# A helical minibinder on the basic face of ribosomal protein uS15

## The surface being covered

The target is small ribosomal subunit protein uS15, an RNA-binding protein of the ribosome. The binder covers a strongly basic patch made mostly of helices, where arginines and lysines surround a few leucines and a valine. A good partner therefore has two jobs: answer a lot of positive charge, and fill the small greasy areas between the charges. Every structure here is modelled by computer, and every binding outcome is a prediction from those models, not a measurement.

The target sequence: MALTTEEKKQVLSEYGLHETDTGSPEAQVAMLTKRIVDLTEHLKMHKHDHHSRRGLLLLVGRRRRLLKYVQKVDIARYRSLIERLGLRR

The starting minibinder, 68 residues long and the first baseline: SYREFAESLREDSTNIVSAILSGEATIDDMLDVVADYAEAGEEEGSDEKVELAESMMNDMLDAVDAAQ

The two are predicted to dock like this:
Amino acid sequence: MALTTEEKKQVLSEYGLHETDTGSPEAQVAMLTKRIVDLTEHLKMHKHDHHSRRGLLLLVGRRRRLLKYVQKVDIARYRSLIERLGLRR
Amino acid sequence: SYREFAESLREDSTNIVSAILSGEATIDDMLDVVADYAEAGEEEGSDEKVELAESMMNDMLDAVDAAQ
Repeated sequence: MALTTEEKKQVLSEYGLHETDTGSPEAQVAMLTKRIVDLTEHLKMHKHDHHSRRGLLLLVGRRRRLLKYVQKVDIARYRSLIERLGLRR
Repeated sequence: SYREFAESLREDSTNIVSAILSGEATIDDMLDVVADYAEAGEEEGSDEKVELAESMMNDMLDAVDAAQ
């Protein structure tokens, strides 16, 4: 599922390094997380939607690799990011 | 082999669902586990492994929903 322009703006304003930040790891993880949540809820209602199921796993893999990168290069940013997004303890 | 892949996926799936039900893990942790298996299948070019990972994700979502 694609994010609306308003949803993108909200996510980027909360998690980006600045208002127009679309490239930072934080911004990318936040956008992926919103899409992952939306697709997960969609699949609870539409369990046989193979396209969305594959799409969900692709987004999860993308987010996972990005988080691993952040964890490797800056553990403090990683910890802050997962706490803010509610991903892990 | 496919058999080893399937056995490992089933074991990890059981463990992560149990951890979710005990409050030690989240749905995001489950999705991370399944995504690893799907990625491995894609790297090998094995449609069967990717399909198994996708099917297991569905089963795990059902199991978590039913238990809660």

On the target, the charged part of the patch includes K44, K47, R53, R54, R63, R64 and R65, and the greasy part includes L43, L56, L57, V60 and L87. The binder meets it with helices 2 and 3, while helix 1 makes no steady contact. From helix 2, the binder's D28, D29, D36, E39 and E42 form salt bridges with target arginines, and L31, V34 and A35 cover V60 and L57. From helix 3, E54, M57, N58 and D62 reach R53, R54, L56, L57 and K47.

## Helix 2 across V60 and R64

The first mutant carries A to N at position 35, in the middle of the binder's helix 2. The replacement is predicted to be advantageous, and it becomes the baseline. A35 only rests against the target's V60. N35 keeps that contact and adds hydrogen bonds to R64 and to the backbone of L57. Nearby, the binder's D32 gains a salt bridge and a backbone hydrogen bond to R64, while E54 gives up its salt bridge with R54 and its contact with L57. A likely reason for the gain is that N is polar enough to hydrogen-bond yet still small enough to stay against V60.

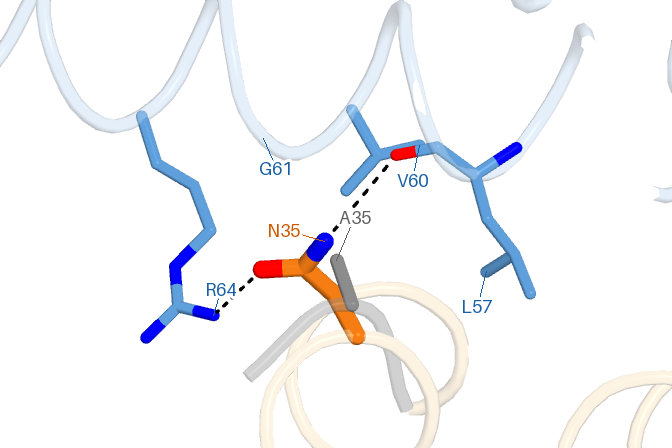
A to N at position 35, with the old side chain in gray, the new one in orange and the target's L57, V60, G61 and R64 in blue. These views use one predicted model apiece and draw its polar contacts as dashes; the discussion ignores those that don't recur across predictions.

The next mutant changes D to Y at position 28, near the start of helix 2, and D to Y at position 65, near the end of helix 3. Together the replacements are predicted to be severely damaging. In the baseline, D28 forms a salt bridge with the target's R63 and touches L87, and D65 lies against K44. With both tyrosines in place, the model finds no reliable placement on the target. Y is much bulkier than D, which may be hard to accommodate, but the pair does not show which position matters more.

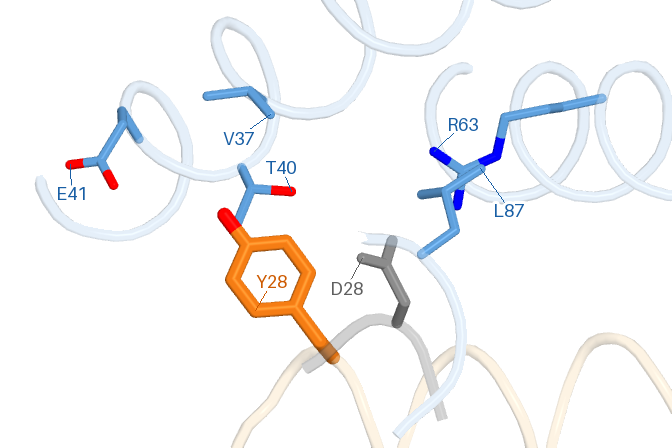
D to Y at position 28, shown with the target's V37, T40, E41, R63 and L87.

Another helix 2 mutant has I to T at position 27. It is predicted to be damaging. Both side chains only graze the target's T40, so the contacts explain little. T is smaller and more polar than I, and the position may favor the greasier residue.

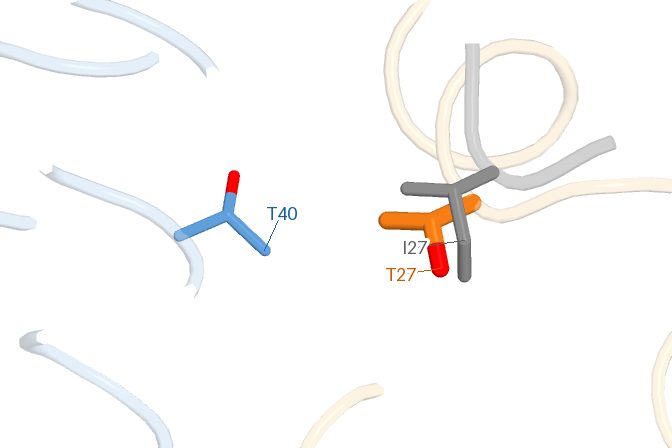
I to T at position 27, shown with the target's T40.

## Helix 3 beside R53 and R54

Here the replacement is E to K at position 54, on the binder's helix 3. The prediction is strongly damaging. In the baseline, E54 lies against the target's R54; the K54 mutant has no dependable pose, so there are no new contacts to read. The probable problem is charge, since K brings a positive group to an already positive neighborhood.

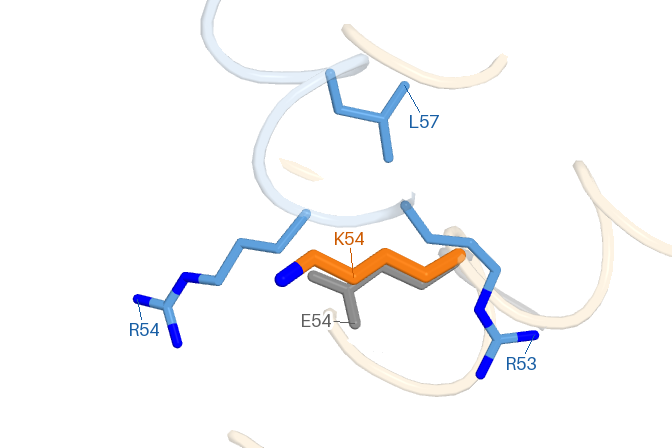
E to K at position 54, laid onto the earlier design's pose, with the target's R53, R54 and L57.

## Helix 2 from L87 to R54

The helix 2 mutant with D to A at position 32 is predicted to be damaging. D32 holds the target's R64 in three ways: a salt bridge, a backbone hydrogen bond and side-chain contact. A32 keeps only a faint touch. E54 regains its salt bridge with R54 and its contact with L57, but D28 loses L87. The likely cost is the acid itself, because A has no charge to offer R64.

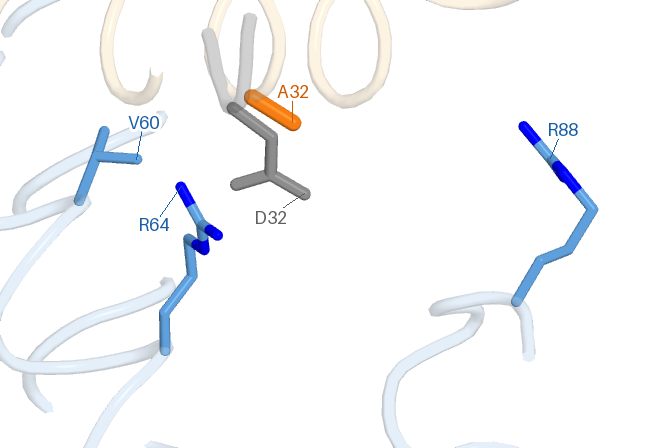
D to A at position 32, shown with the target's V60, R64 and R88.

At position 30, also on helix 2, M is replaced by L. This mutant, too, is expected to be damaging. Neither side chain has a steady contact with the target, and the one listed change is a gain, E54 against L57. The contacts do not explain the result.

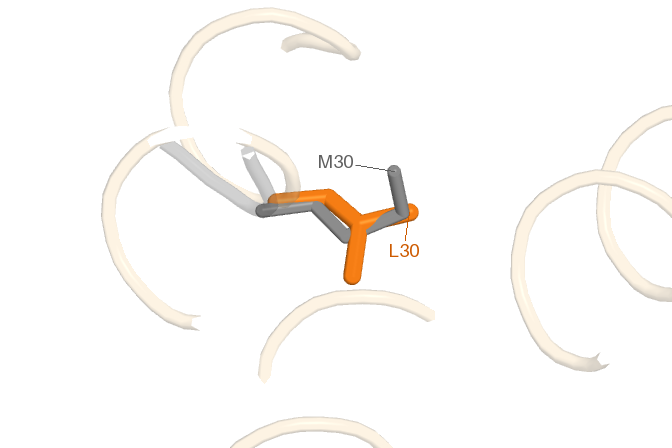
M to L at position 30, where no target residue is close enough to be drawn.

The following mutant combines N to Q at position 35 with D to Q at position 65. The combination is predicted to be damaging. Q35 still lies against the target's V60 and R64, and now G61, but the hydrogen bonds that N35 makes to R64 and the L57 backbone are gone. Q65 stays against K44, as D65 does, and D32 loses its side-chain contact with R64. Losing the N35 hydrogen bonds may contribute, though the two edits cannot be separated.

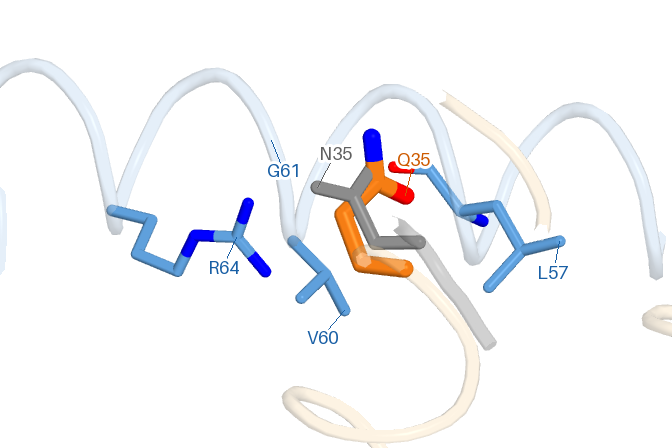
N to Q at position 35, shown with the target's L57, V60, G61 and R64.

Next come D to T at position 28 and A to R at position 40, both on helix 2. The pair is predicted to be advantageous, and this mutant is the new baseline. T28 keeps the contact with the target's L87 but gives up the salt bridge that D28 has with R63. Position 40 has no steady contact before or after. Elsewhere, L31 loses L56 and D32 loses its salt bridge with R64. On contacts alone this looks like a loss, so the gain remains unexplained and cannot be assigned to either edit.

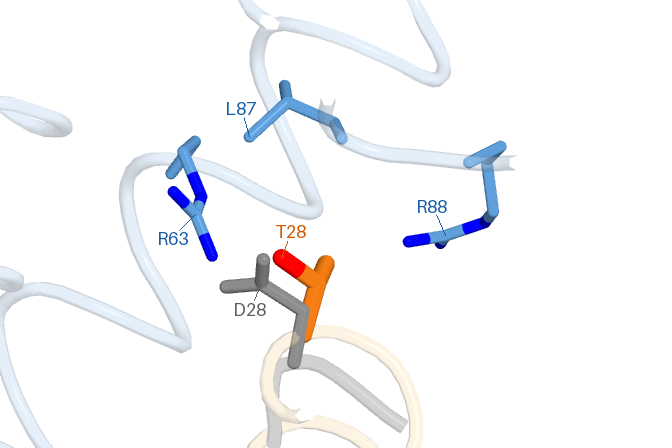
D to T at position 28, shown with the target's R63, L87 and R88.

The next mutant joins T to I at position 26, in the loop before helix 2, with E to K at position 42, near that helix's far end. It is predicted to be severely damaging. T26 hydrogen-bonds to the backbone of the target's L87, and E42 forms a salt bridge with R54. The mutant has no trustworthy pose. I cannot replace the hydrogen bond and K would face R54 with like charge, so either edit could plausibly hurt.

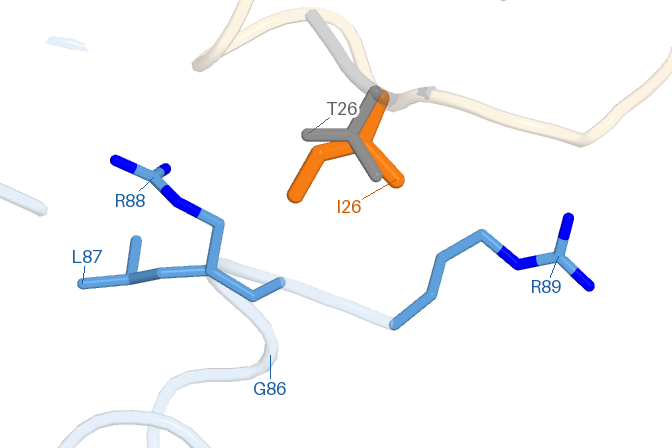
T to I at position 26, laid onto the earlier design's pose, with the target's G86, L87, R88 and R89.

## Both helices around L56 and L57

This mutant puts D back at position 28 in place of T, and changes M to A at position 57 on helix 3. The prediction is again strongly damaging. T28 touches the target's L87, while M57 covers R53, L56 and L57. The model no longer places the binder reliably. A is far smaller than M and would probably cover less of that greasy area, but the pair does not isolate the effect.

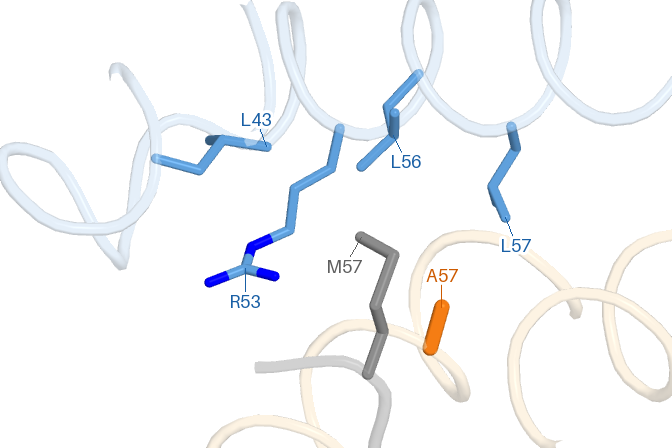
M to A at position 57, shown with the target's L43, R53, L56 and L57.

L to N at position 31, on helix 2, is then tried with E to A at position 54. The two together are expected to be highly damaging. L31 sits against the target's V60 and E54 against R53, and the mutant yields no believable pose. The pair removes a greasy side chain and an acid at once, which is a plausible cause. The E54 mutant with K alone supports a role for that acid, but the share due to position 31 is unknown.

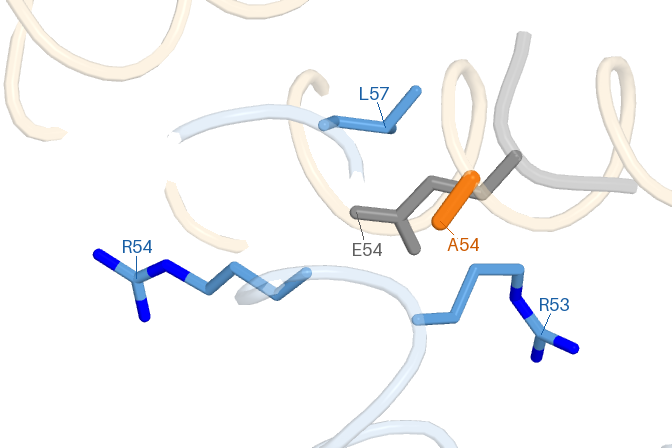
E to A at position 54, shown with the target's R53, R54 and L57.

## Helix 3 over L43, K44 and K47, with a look at helix 1

At position 58 on helix 3, N is replaced by Q. The mutant is predicted to be advantageous and is carried forward as the baseline. N58 hydrogen-bonds to the backbone of the target's K47. Q58 instead bonds to the backbone of L43 and rests against K47 and R53. Around it, L31 regains L56, N35 touches R64, and E54 touches R54. Q is longer than N with the same polar group, and the extra reach probably helps.

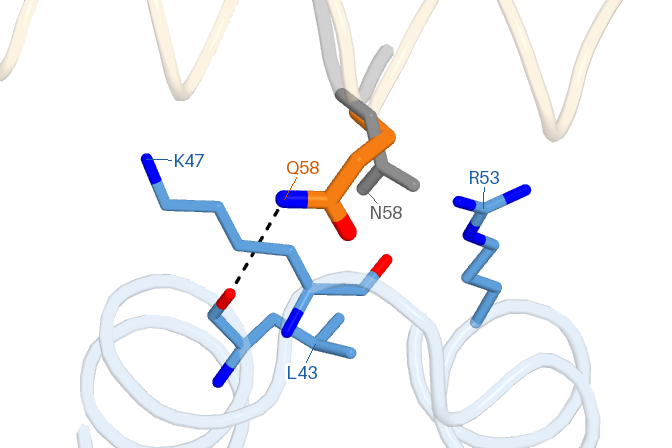
N to Q at position 58, shown with the target's L43, K47 and R53.

The next mutant makes two helix 3 residues greasy: E to I at position 54 and Q to L at position 58. It is predicted to be severely damaging. E54 lies against the target's R53 and R54, and Q58 has the contacts just described. None can be traced in the mutant, which lacks a reliable pose. Both replacements remove polar groups from a basic surface, a likely mismatch, though their shares are unresolved.

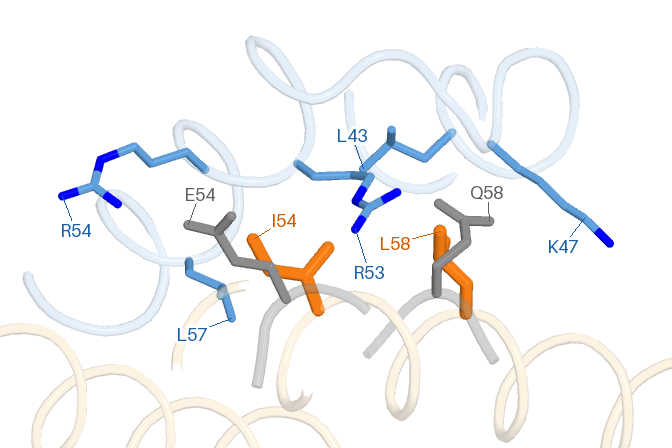
Q to L at position 58 and E to I at position 54, shown with the target's L43, K47, R53, R54 and L57.

On helix 1, S becomes A at position 13. The change is predicted to be tolerated, with the mutant about level with the baseline. Neither residue has a steady contact with the target, which fits the small effect.

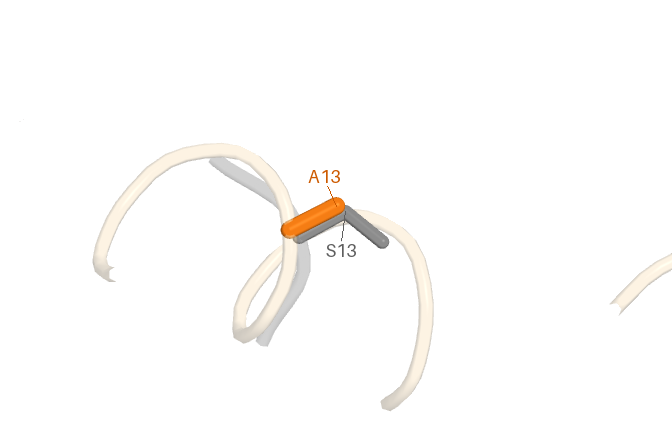
S to A at position 13, where no target residue is close enough to be drawn.

Back on helix 3, L to M at position 61 is paired with D to N at position 62. The prediction is essentially unchanged, so the pair is tolerated and the baseline stays. M61 keeps L61's contacts with the target's T40 and L43. N62 still touches K47 but loses D62's salt bridge, and L31 loses L56. M and L are both greasy, which suits the preserved contacts, but a small gain and a small loss could be cancelling out.

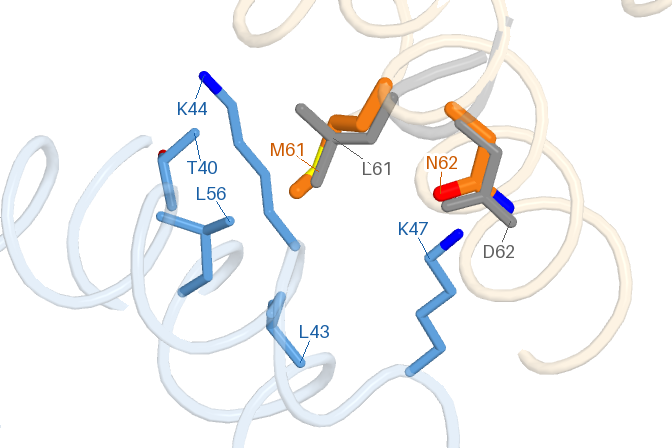
L to M at position 61 and D to N at position 62, shown with the target's T40, L43, K44, K47 and L56.

Position 58 returns with Q to K. This replacement is predicted to be damaging. K58 still lies against the target's K47 and R53, but the hydrogen bond to the L43 backbone disappears. T26 gains R88, T28 a hydrogen bond to the L87 backbone, and D36 a salt bridge with R64; L31 loses L56, N35 loses R64, and E54 loses R53. The likeliest fault is a positive side chain set beside two positive residues.

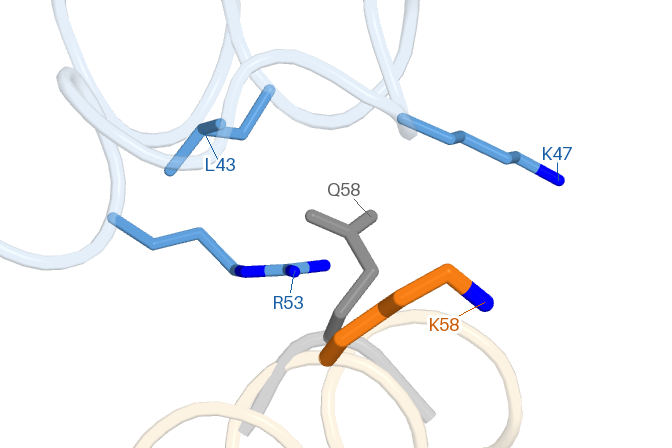
Q to K at position 58, shown with the target's L43, K47 and R53.

At position 65, D gives way to E. The mutant is predicted to be tolerated, neither better nor worse than the baseline. E65 keeps the contact with the target's K44 and adds a salt bridge. Both residues are acidic, which may be why the exchange matters so little.

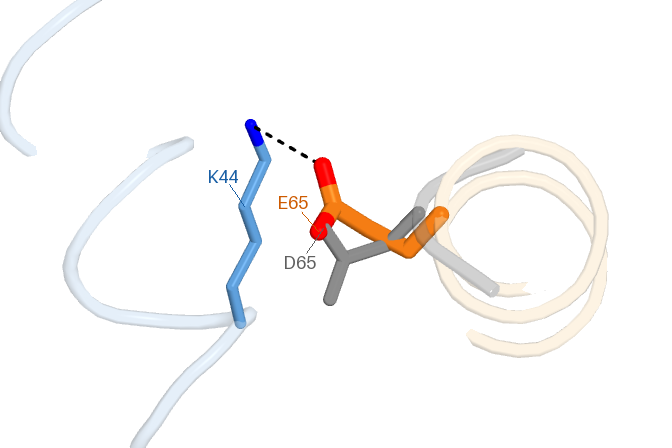
D to E at position 65, shown with the target's K44.

## The N-terminus and position 49

S to G at position 1, in the loop that opens the binder, is predicted to be tolerated, with no real change. Neither residue has a steady contact with the target.

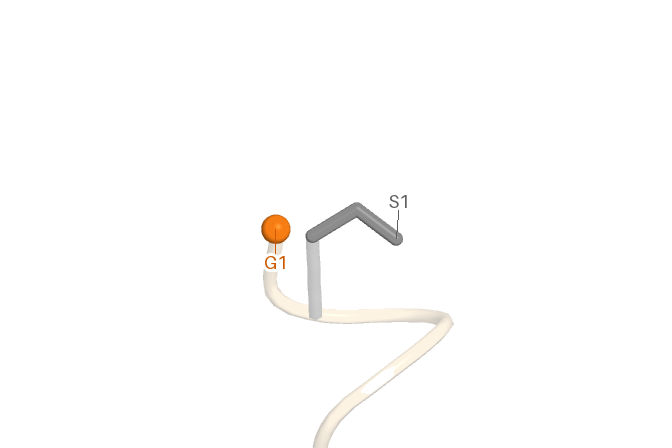
S to G at position 1, where no target residue is close enough to be drawn.

The mutant with K to Y at position 49, on helix 3, is likewise predicted to match the baseline. Position 49 has no steady contact with either residue. T26 gains R88 and T28 a hydrogen bond to the L87 backbone, while D32 loses its backbone hydrogen bond to R64. These shifts come with no clear change in predicted binding.

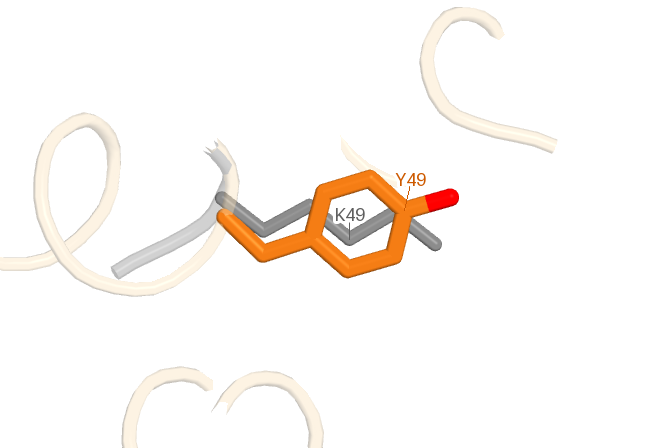
K to Y at position 49, where no target residue is close enough to be drawn.

## The complete interface

The best design overall is the baseline set by Q at position 58. It carries N35, T28, R40 and Q58, and is predicted to bind far better than the starting design.

Its sequence: SYREFAESLREDSTNIVSAILSGEATITDMLDVVNDYAERGEEEGSDEKVELAESMMQDMLDAVDAAQ

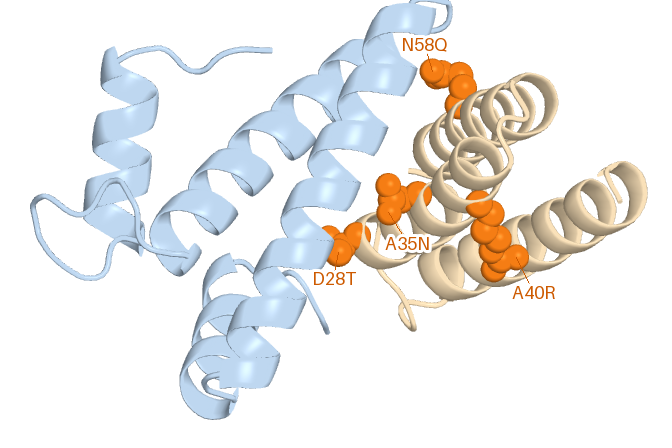
The whole final complex, with the target in pale blue, the binder in pale orange and the side chains that differ from the start as orange spheres.

## What this target wants from a binder

The predictions favor a binder that sets acids against the target's arginines and lysines. The clearest cases are E54 beside R53 and R54, where K alone is strongly damaging, and D32 at R64, where A alone is damaging. At position 65, facing K44, D and E do equally well; Q and Y appear only in damaging pairs. E42 at R54 probably belongs here too, but is changed only alongside T26. The salt bridge from D62 to K47 looks less critical, although that evidence also comes from a pair.

Between the charges, greasy side chains suit L56, L57, V60 and L43. L31, V34, M57 and L61 fill this role. M seems acceptable at position 61, while the losses at 31 and 57 come in pairs, and V34 is untested.

Two positions call for a neutral polar side chain of the right length. At position 35, N is favored over A, and Q does worse in a pair. At position 58, Q is favored over N and K, and L fails in a pair. T28 and R40 are worth keeping together, since their benefit is neither separated nor explained.

What to avoid is added positive charge near R53, R54 and K47, and greasy replacements where a polar group meets the basic surface. Positions 27 and 30 also deserve caution: their predicted losses are not explained by contacts with the target. Positions 1, 13 and 49 leave more freedom, at least for the replacements tried.